# A nanobody interface with N-formylglutamate amidohydrolase

The target, N-formylglutamate amidohydrolase from Actinomycetota: MPPTSRDAFTFDGEWTGQLVTTAIHTGHDLRAETARHMVLDESTRLREEDPFTDLIGAACPARVVVHRSRFEVDLNRERDEAVYRRPEDCWGLEVWDETPLPDDVTEGSLAVHDAFYAELGARLDEVAARGPFVLYDVHSYNHRRDGADEPEGPSEDNPEVNVGTGSLDRNRWGHVVDTFMSTLAGTDTAGGEIDVRENVRFKGAHLCAWVHDRYPDHGVALALEFKKTYMDEWTGEPDAARIAVLAQALGETVEPVLRSLGSPGRPR

The starting nanobody (VHH): QLQLVESGGGLVQAGGSMRLSCAASGSIYGDYMGWHRQAPGKQRELVAAIDDGNTYYDDSVKGRFTISRDNTKNTVYLQMNSLKVEDTAVYYCARLVDEDSEEYYWGQGTQVTVSS

Co-folded model of the target and the binder:
């Protein structure tokens, strides 16, 4: 049986509204060709992926989930940079038994990139025809990278949620960003307010930039980076209760955020 | 903005040793830090990198160079032993800002010249 028998990505939920959520680094699947070349150990690979970010977005109405590992194809990069072929493409990690990864294997992975952006483009064209829209690009990041038994990184550099707006026209859409941040921060969790800050560590990457380039008058993409407090980044074990809290909190932003756009989902 | 300042470069005889330092103006905790070099007429290349559980060395420097970090001093080091003439280059410290955008902060570089 090939290592991946399911689709590379899934588009799910209700696409008649004006809010979409993507989880493009949640996947861990490899196809047979990339799996045969992979020498990056399983736990390290999982730690460099964003597990359970599909669950954090699960309360949102329109959802995109990528099942393939970023180490097969990184959908948050331009096509020509989407496959890590050498350690310098992925911060020094030795991923493959052959460096650079062979061209034919690489082209198989790039076909997923092509199919993904063709499908996302087709779906978002229909959304944008109805008016402005918001996209949550949901990611997560490591905060205990010095070791399993070491303290987490300093909180001043590591917000619980980093909102990346580097490609966003904040002069035009800043009120949407402000509504998102205040609503998410103010959502009641068992532990109090969520530490939500803008552009502390991350400003966003290719997917958000692509949305803003393709939809300069309609698309408001937020690059969301959830600190991995909802899982153990060394063992891979989820904290299901924390995931549920974050999913509820993100879901509760949908209506206020859409209201800040004015008339979301207007008929043509 | 994070600033990176390299020091420790200079002239050294082949077979000698040298230690480069890269001081950061802010926290480098948990982040990829790397040493790159650019020899005359060549492209900049990754020489060594360190993150929180992994080190990487280019094959040309394995066994001779050691990367290390001191997070309390926000400093990264490159210990270079058994230096060869082909190690002559400008050495740049780099910090990965965002893995997805491949955004880096770069130092200004420090010249290492290995004489035969």
């Amino acid at each position: 049986m090939p290592p991946t028998s399911r689709d590379a990505f899934t588009f799910d939920g209700e696409w008649t509204g004006q809010l979409v959520t993507t989880a493009i680094h949640t996947g861990h699947d490899l196809r047979a060709e990339t799996a045969r070349h992979m020498v990056l150990d399983e736990s390290t690979r999982l730690r460099e992926e964003d597990p359970f970010t599909d669950l954090i977005g699960a309360a949102c109405p329109a959802r995109v989930v990528v099942h393939r590992s970023r180490f097969e194809v990184d959908l948050n990069r331009e096509r020509d940079e989407a496959v890590y072929r050498r350690p310098e493409d992925c911060w020094g990690l030795e991923v493959w038994d052959e460096t650079p990864l062979p061209d034919d294997v690489t082209e198989g992975s790039l076909a997923v990139h092509d199919a993904f952006y063709a499908e996302l483009g087709a779906r978002l064209d229909e959304v944008a025809a109805r008016g402005p829209f918001v996209l949550y690009d949901v990611h997560s990041y490591n905060h205990r990278r010095d070791g399993a038994d070491e303290p987490e990184g300093p909180s001043e550099d590591n917000p619980e949620v980093n909102v990346g707006t580097g490609s966003l026209d904040r002069n035009r859409w800043g009120h949407v960003v402000d509504t998102f941040m205040s609503t998410l921060a103010g959502t009641d969790t068992a532990g109090g307010e969520i530490d939500v800050r803008e552009n502390v560590r991350f400003k966003g990457a290719h997917l958000c930039a692509w949305v803003h380039d393709r939809y300069p008058d309609h698309g408001v993409a937020l690059a969301l980076e959830f600190k991995k407090t909802y899982m153990d980044e060394w063992t891979g074990e989820p904290d299901a209760a924390r995931i549920a809290v974050l999913a509820q909190a993100l879901g509760e932003t949908v209506e206020p955020v859409l209201r800040s756009l004015g008339s979301p989902g207007r008929p043509r | 903005q994070l600033q990176l300042v390299e020091s420790g470069g200079g002239l050294v005889q082949a077979g000698g040793s040298m230690r480069l330092s890269c001081a950061a103006s802010g926290s480098i905790y948990g982040d990829y830090m790397g040493w790159h070099r650019q020899a005359p007429g060549k492209q900049r290349e990754l020489v060594a990198a360190i993150d929180d559980g992994n080190t990487y060395y280019d094959d040309s420097v394995k066994g001779r160079f050691t990367i290390s970090r001191d997070n309390t001093k926000n400093t990264v080091y490159l210990q270079m032993n058994s230096l060869k003439v082909e190690d002559t280059a400008v050495y740049y410290c780099a910090r990965l800002v965002d893995e997805d955008s491949e955004e880096y902060y770069w130092g200004q570089g420090t010249q290492v010249t290995v004489s035969s």

The site consists mostly of target loops. W91 and its neighbours offer an aromatic surface and accessible backbone, while R70, R77, R145 and R201 are interspersed with acids such as E48, D74 and D146. The binder meets this mixed surface with its three complementarity-determining loops (CDRs) and part of its framework.

All structures and binding effects described here are computed predictions rather than measurements. Residues are numbered sequentially along each chain, not by an antibody scheme. Every change is made in the binder, and each mutant is compared with the baseline, the best design so far.

## 1. D100K

The CDR3 mutant D100K is predicted to bind worse than the starting design. The aspartate forms a salt bridge with target R70 and both hydrogen-bonds to and rests against N76. Lysine might seem suited to the nearby target acids D74 and E225, but it cannot pair with R70, a plausible cost. The mutant cannot be placed reliably, and D100 stays.

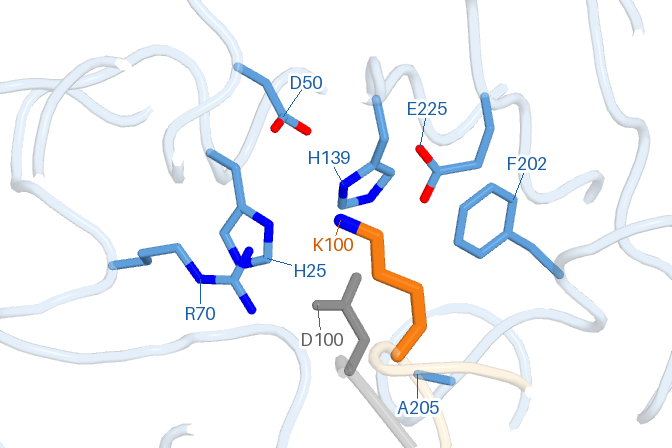
D100K, with the old side chain in gray, the new in orange, and target residues including R70, H139 and E225 in blue. Throughout, dashed lines are the polar contacts of just the one model drawn; a bond that most other predictions lack is treated as absent in the text.

## 2. S101Y

S101Y, next along CDR3, underperforms in silico and is set aside. Serine only grazes target G204 and A205. There may be too little room for an aromatic ring, although the mutant's pose is too uncertain to confirm this.

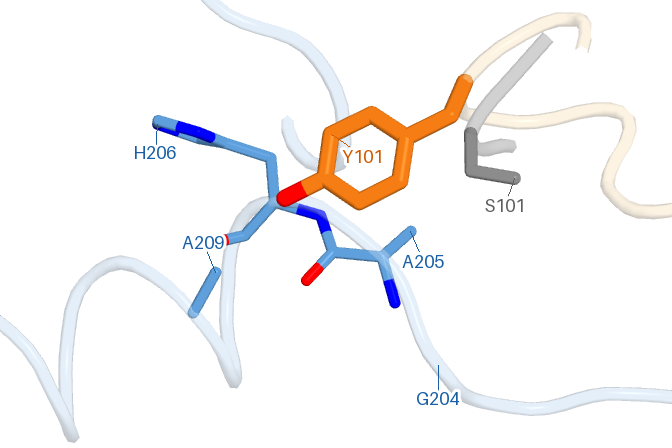
S101Y beside target G204, A205, H206 and A209.

## 3. Y56R

With Y56R in CDR2, the nanobody is less likely to bind, by the model. Tyrosine lies against target P87, G92 and E94. Arginine could in principle pair with E94, but no dependable pose emerges. Loss of the ring's packing is a reasonable explanation, and the baseline keeps Y56.

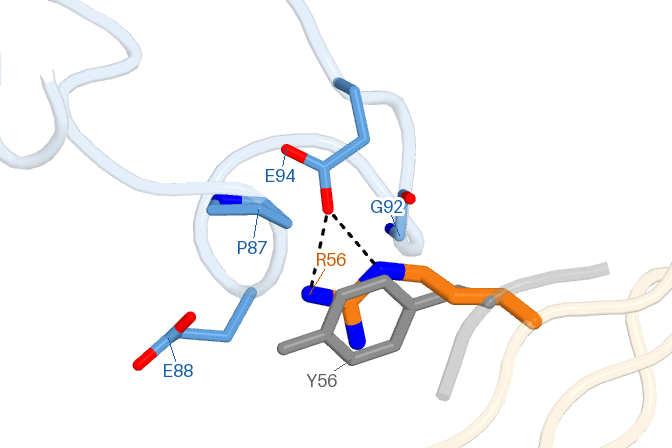
Y56R with target P87, E88, G92 and E94.

## 4. D52G

The CDR2 mutant D52G is predicted to bind far better. Aspartate presses against target R145 and D146, bringing its negative charge close to that of D146. Glycine makes only slight contact with either. Relief of repulsion probably outweighs the lost packing, and added backbone freedom may help. The gain comes even though binder R95 now approaches the like-charged target R201. D52G enters the baseline.

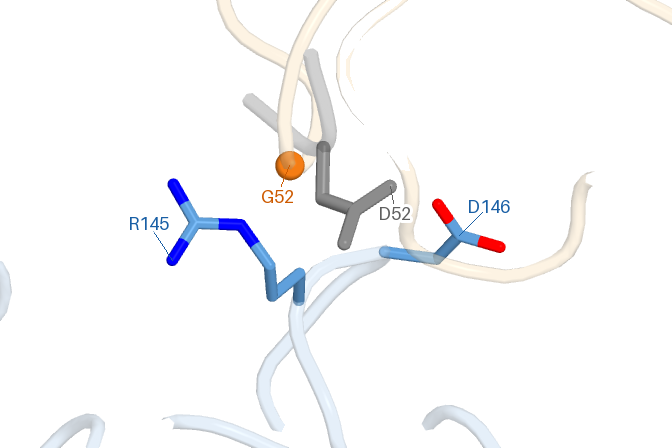
D52G next to target R145 and D146.

## 5. Y32Q

Y32Q, in CDR1, performs on a par with the baseline in silico. Tyrosine leans on target W91, whereas glutamine leans on R145. Elsewhere, binder K62 gains a salt bridge to target E94, and binder D31 loses its bridge to target R201. These exchanges may cancel, and the change is not kept.

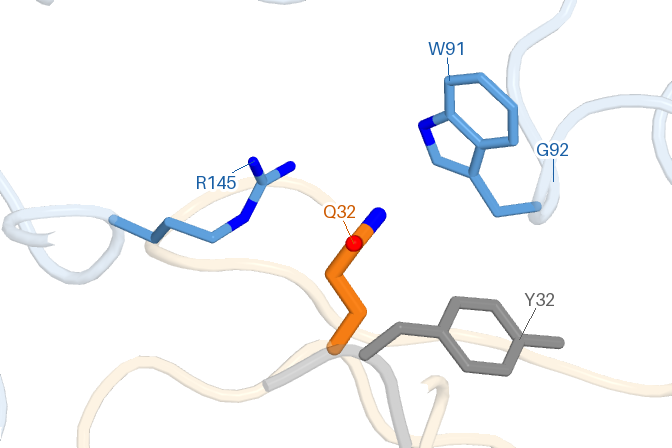
Y32Q among target W91, G92 and R145.

## 6. D98F

By the model, the CDR3 change D98F makes binding less likely. Aspartate contacts target F202, and phenylalanine extends that contact to N199 and K203. Binder E99 and D100 also settle against F202, and D100 hydrogen-bonds to the K203 backbone, but E99 loses its backbone hydrogen bond to target R77. The ring may draw CDR3 out of a more favorable arrangement despite the added packing. D98 is retained.

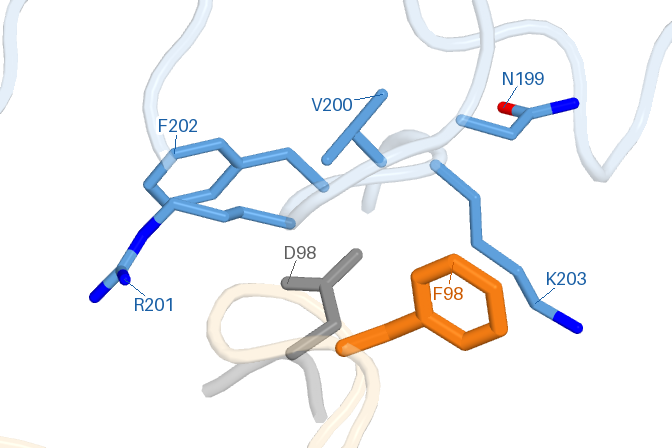
D98F near target N199, F202 and K203, with the old binder laid onto the new pose.

## 7. Y29S

The CDR1 mutant Y29S is predicted to bind about as well as the baseline. Tyrosine covers target D146, P151, E152 and G153 and hydrogen-bonds to the P151 backbone, while serine merely brushes this loop. Binder D31 loses its bridge to target R201, and binder Y32 gains a hydrogen bond to the backbone of target W91. Either that bond compensates or the ring contributes less than its footprint suggests. Y29 stays.

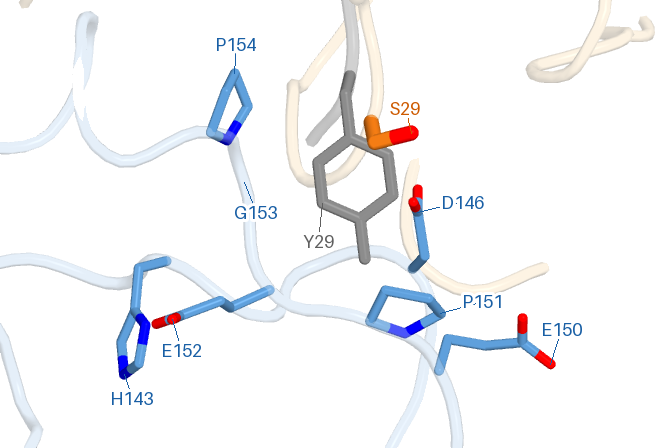
Y29S along target D146 and the stretch from E150 to P154.

## 8. G53R

G53R in CDR2 leaves the nanobody about as likely to bind, by the model. Glycine scarcely reaches target R145, and arginine only skims R145, D146 and G147. The new charge forms no salt bridge with D146, which may be why it adds nothing. The baseline is unchanged.

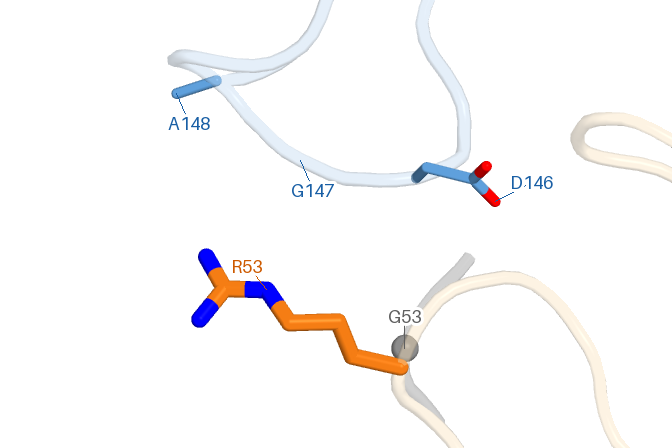
G53R beside target D146, G147 and A148.

## 9. Y56V

The CDR2 mutant Y56V underperforms in silico. Valine keeps the contact with target G92 but falls short of P87 and E94. Together with the arginine result, this suggests that the position needs tyrosine's broad, flat surface, which neither a small hydrophobe nor a long cation supplies. The change is dropped.

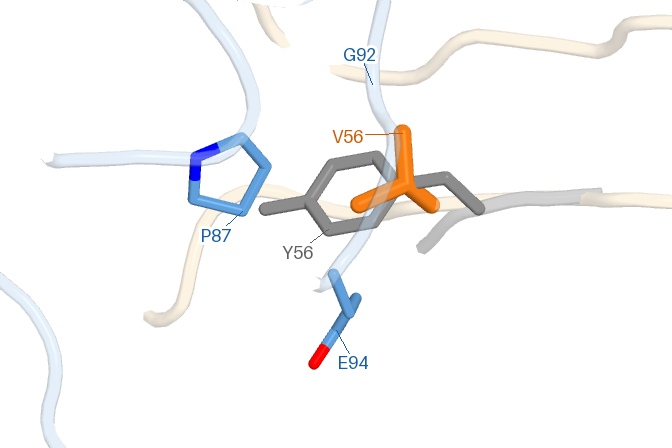
Y56V with target P87, G92 and E94.

## 10. D100H

With D100H in CDR3, the nanobody is predicted to bind far worse. Histidine can form hydrogen bonds, but it lacks the negative charge with which aspartate engages target R70, and its ring may fit poorly beside N76. Both explanations are inferences, since the mutant has no trustworthy pose. D100 remains.

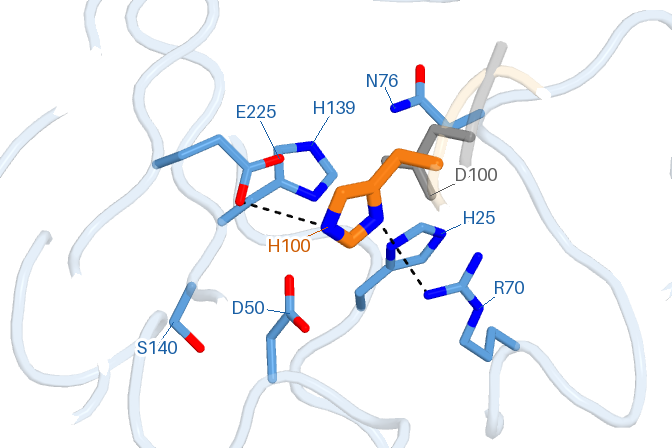
D100H amid target residues including R70, N76, H139 and E225.

## 11. D100Y

D100Y, at the same position, is far less likely to bind, by the model, and is also discarded. Its placement is again uncertain. Lysine, histidine and tyrosine all add bulk and remove the carboxylate, so the pocket at target R70 and N76 appears to favor a compact acid. These mutants do not separate size from charge.

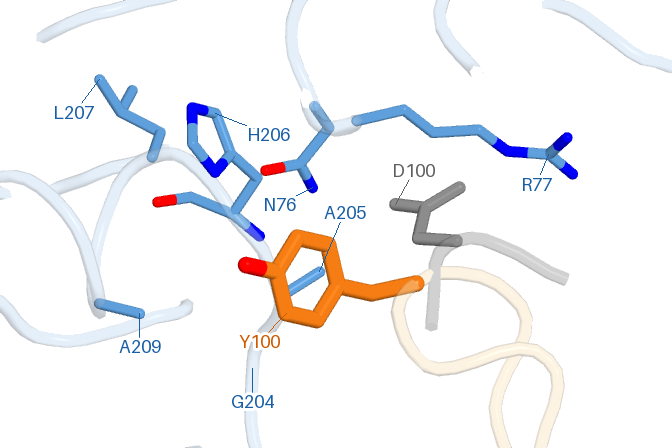
D100Y laid onto the earlier design's pose, near target N76, R77 and G204 to L207.

## 12. Y104M

In silico, the CDR3 mutant Y104M roughly matches the baseline. Tyrosine has only a glancing contact with target W91, and methionine has no persistent partner on the target. The position seems peripheral to recognition, and Y104 is left in place.

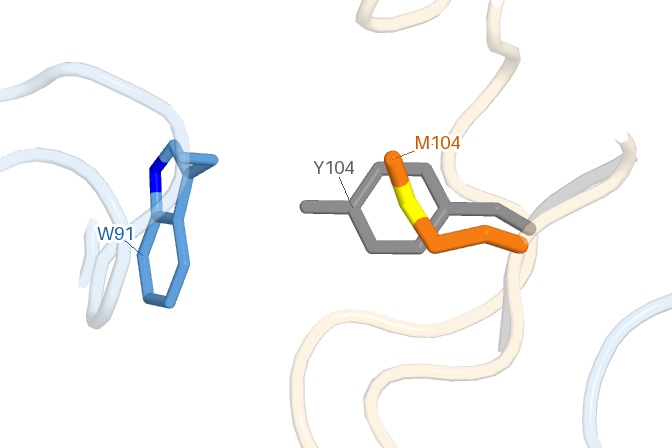
Y104M with target W91.

## 13. E99P

Predicted binding is essentially unaltered by E99P in CDR3. Proline preserves both the packing against target W91 and the backbone hydrogen bond to R77, so neither requires glutamate. Removing the charge near target E48 brings no net benefit, showing that not every like-charge pair is worth eliminating. The baseline keeps E99.

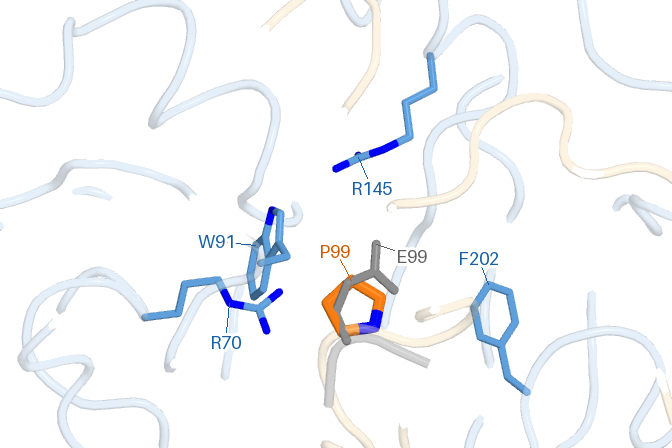
E99P among target R70, W91, R145 and F202.

## 14. Y32H

The CDR1 mutant Y32H outperforms the baseline in silico. Histidine still lies against target W91 and adds a hydrogen bond to its backbone. A small polar ring may suit this spot because it does both, whereas glutamine gives up W91. Other shifts may contribute: binder V97 gains contact with target R201, binder D31 and R95 disengage from that arginine, and binder Y29 leaves target G153. Y32H is carried forward.

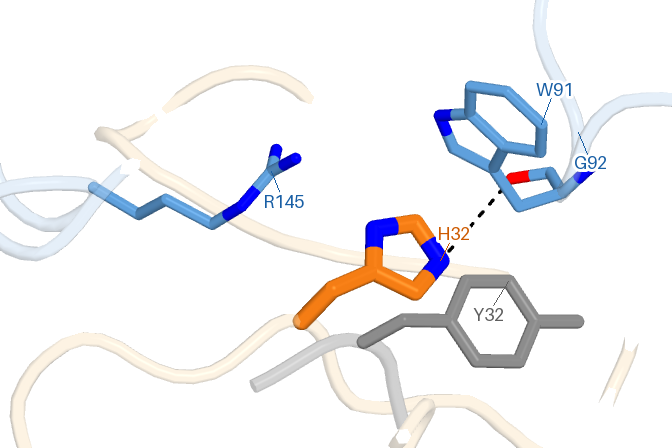
Y32H beside target W91, G92 and R145.

## 15. N54Y

N54Y in CDR2 is more likely to bind, by the model. Asparagine hardly reaches target R47. Tyrosine instead rests on target G92 and L93 and hydrogen-bonds to the backbone of G92 and E94. Its length and polar tip apparently put an underused position to work, and this mutant becomes the baseline.

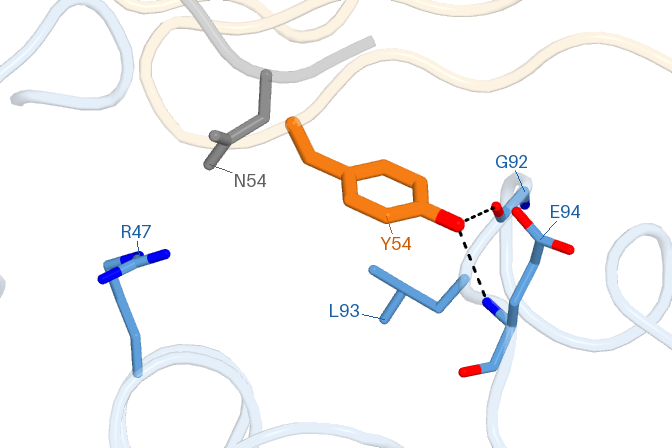
N54Y with target R47, G92, L93 and E94.

## 16. Y54L

The CDR2 mutant Y54L is predicted to bind far worse. Leucine gives up the packing and hydrogen bonds along target G92 to E94, leaving a faint contact with T44. In CDR1, Y29 gains contact with target D146 while S27 loses target P154. Hydrophobicity alone seems insufficient, since leucine, like asparagine, lacks tyrosine's reach and hydroxyl. Y54 is retained.

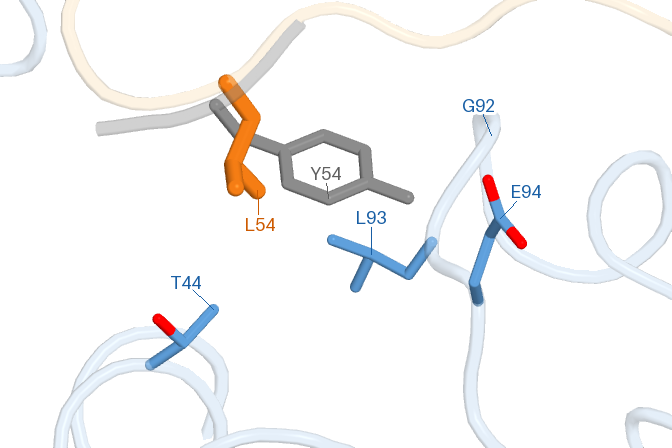
Y54L with target T44, G92, L93 and E94.

## The final design

The best design combines D52G, Y32H and N54Y. It is predicted to bind far better than the start, with a confidently modelled interface.

Its sequence: QLQLVESGGGLVQAGGSMRLSCAASGSIYGDHMGWHRQAPGKQRELVAAIDGGYTYYDDSVKGRFTISRDNTKNTVYLQMNSLKVEDTAVYYCARLVDEDSEEYYWGQGTQVTVSS

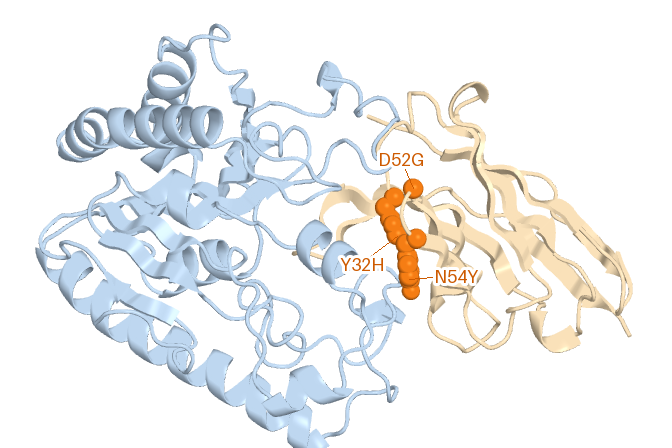
The final complex, with the target in pale blue, the binder in pale orange and the side chains that differ from the start as orange spheres.

## What this target wants from a binder

The predictions favor polar aromatic side chains along the target surface from P87 to E94. Binder H32 and Y54 combine packing with hydrogen bonds to the target backbone, and Y56 supplies a broad ring. Beside target R145 and D146, they favor glycine over aspartate at binder position 52, whose backbone hydrogen-bonds to that of R145 in the final model. In CDR3, they favor a compact acid at position 100, facing target R70 and N76, despite the neighbouring acids.

The changes to avoid, by the model, are larger non-acidic residues at binder position 100, aromatic bulk at 98 or 101, leucine at 54, and valine or arginine at 56. Positions 29, 53, 99 and 104 each tolerate the one alternative tried. Across this site, the fit of a side chain to its neighbours appears to matter more than how much of the target it touches.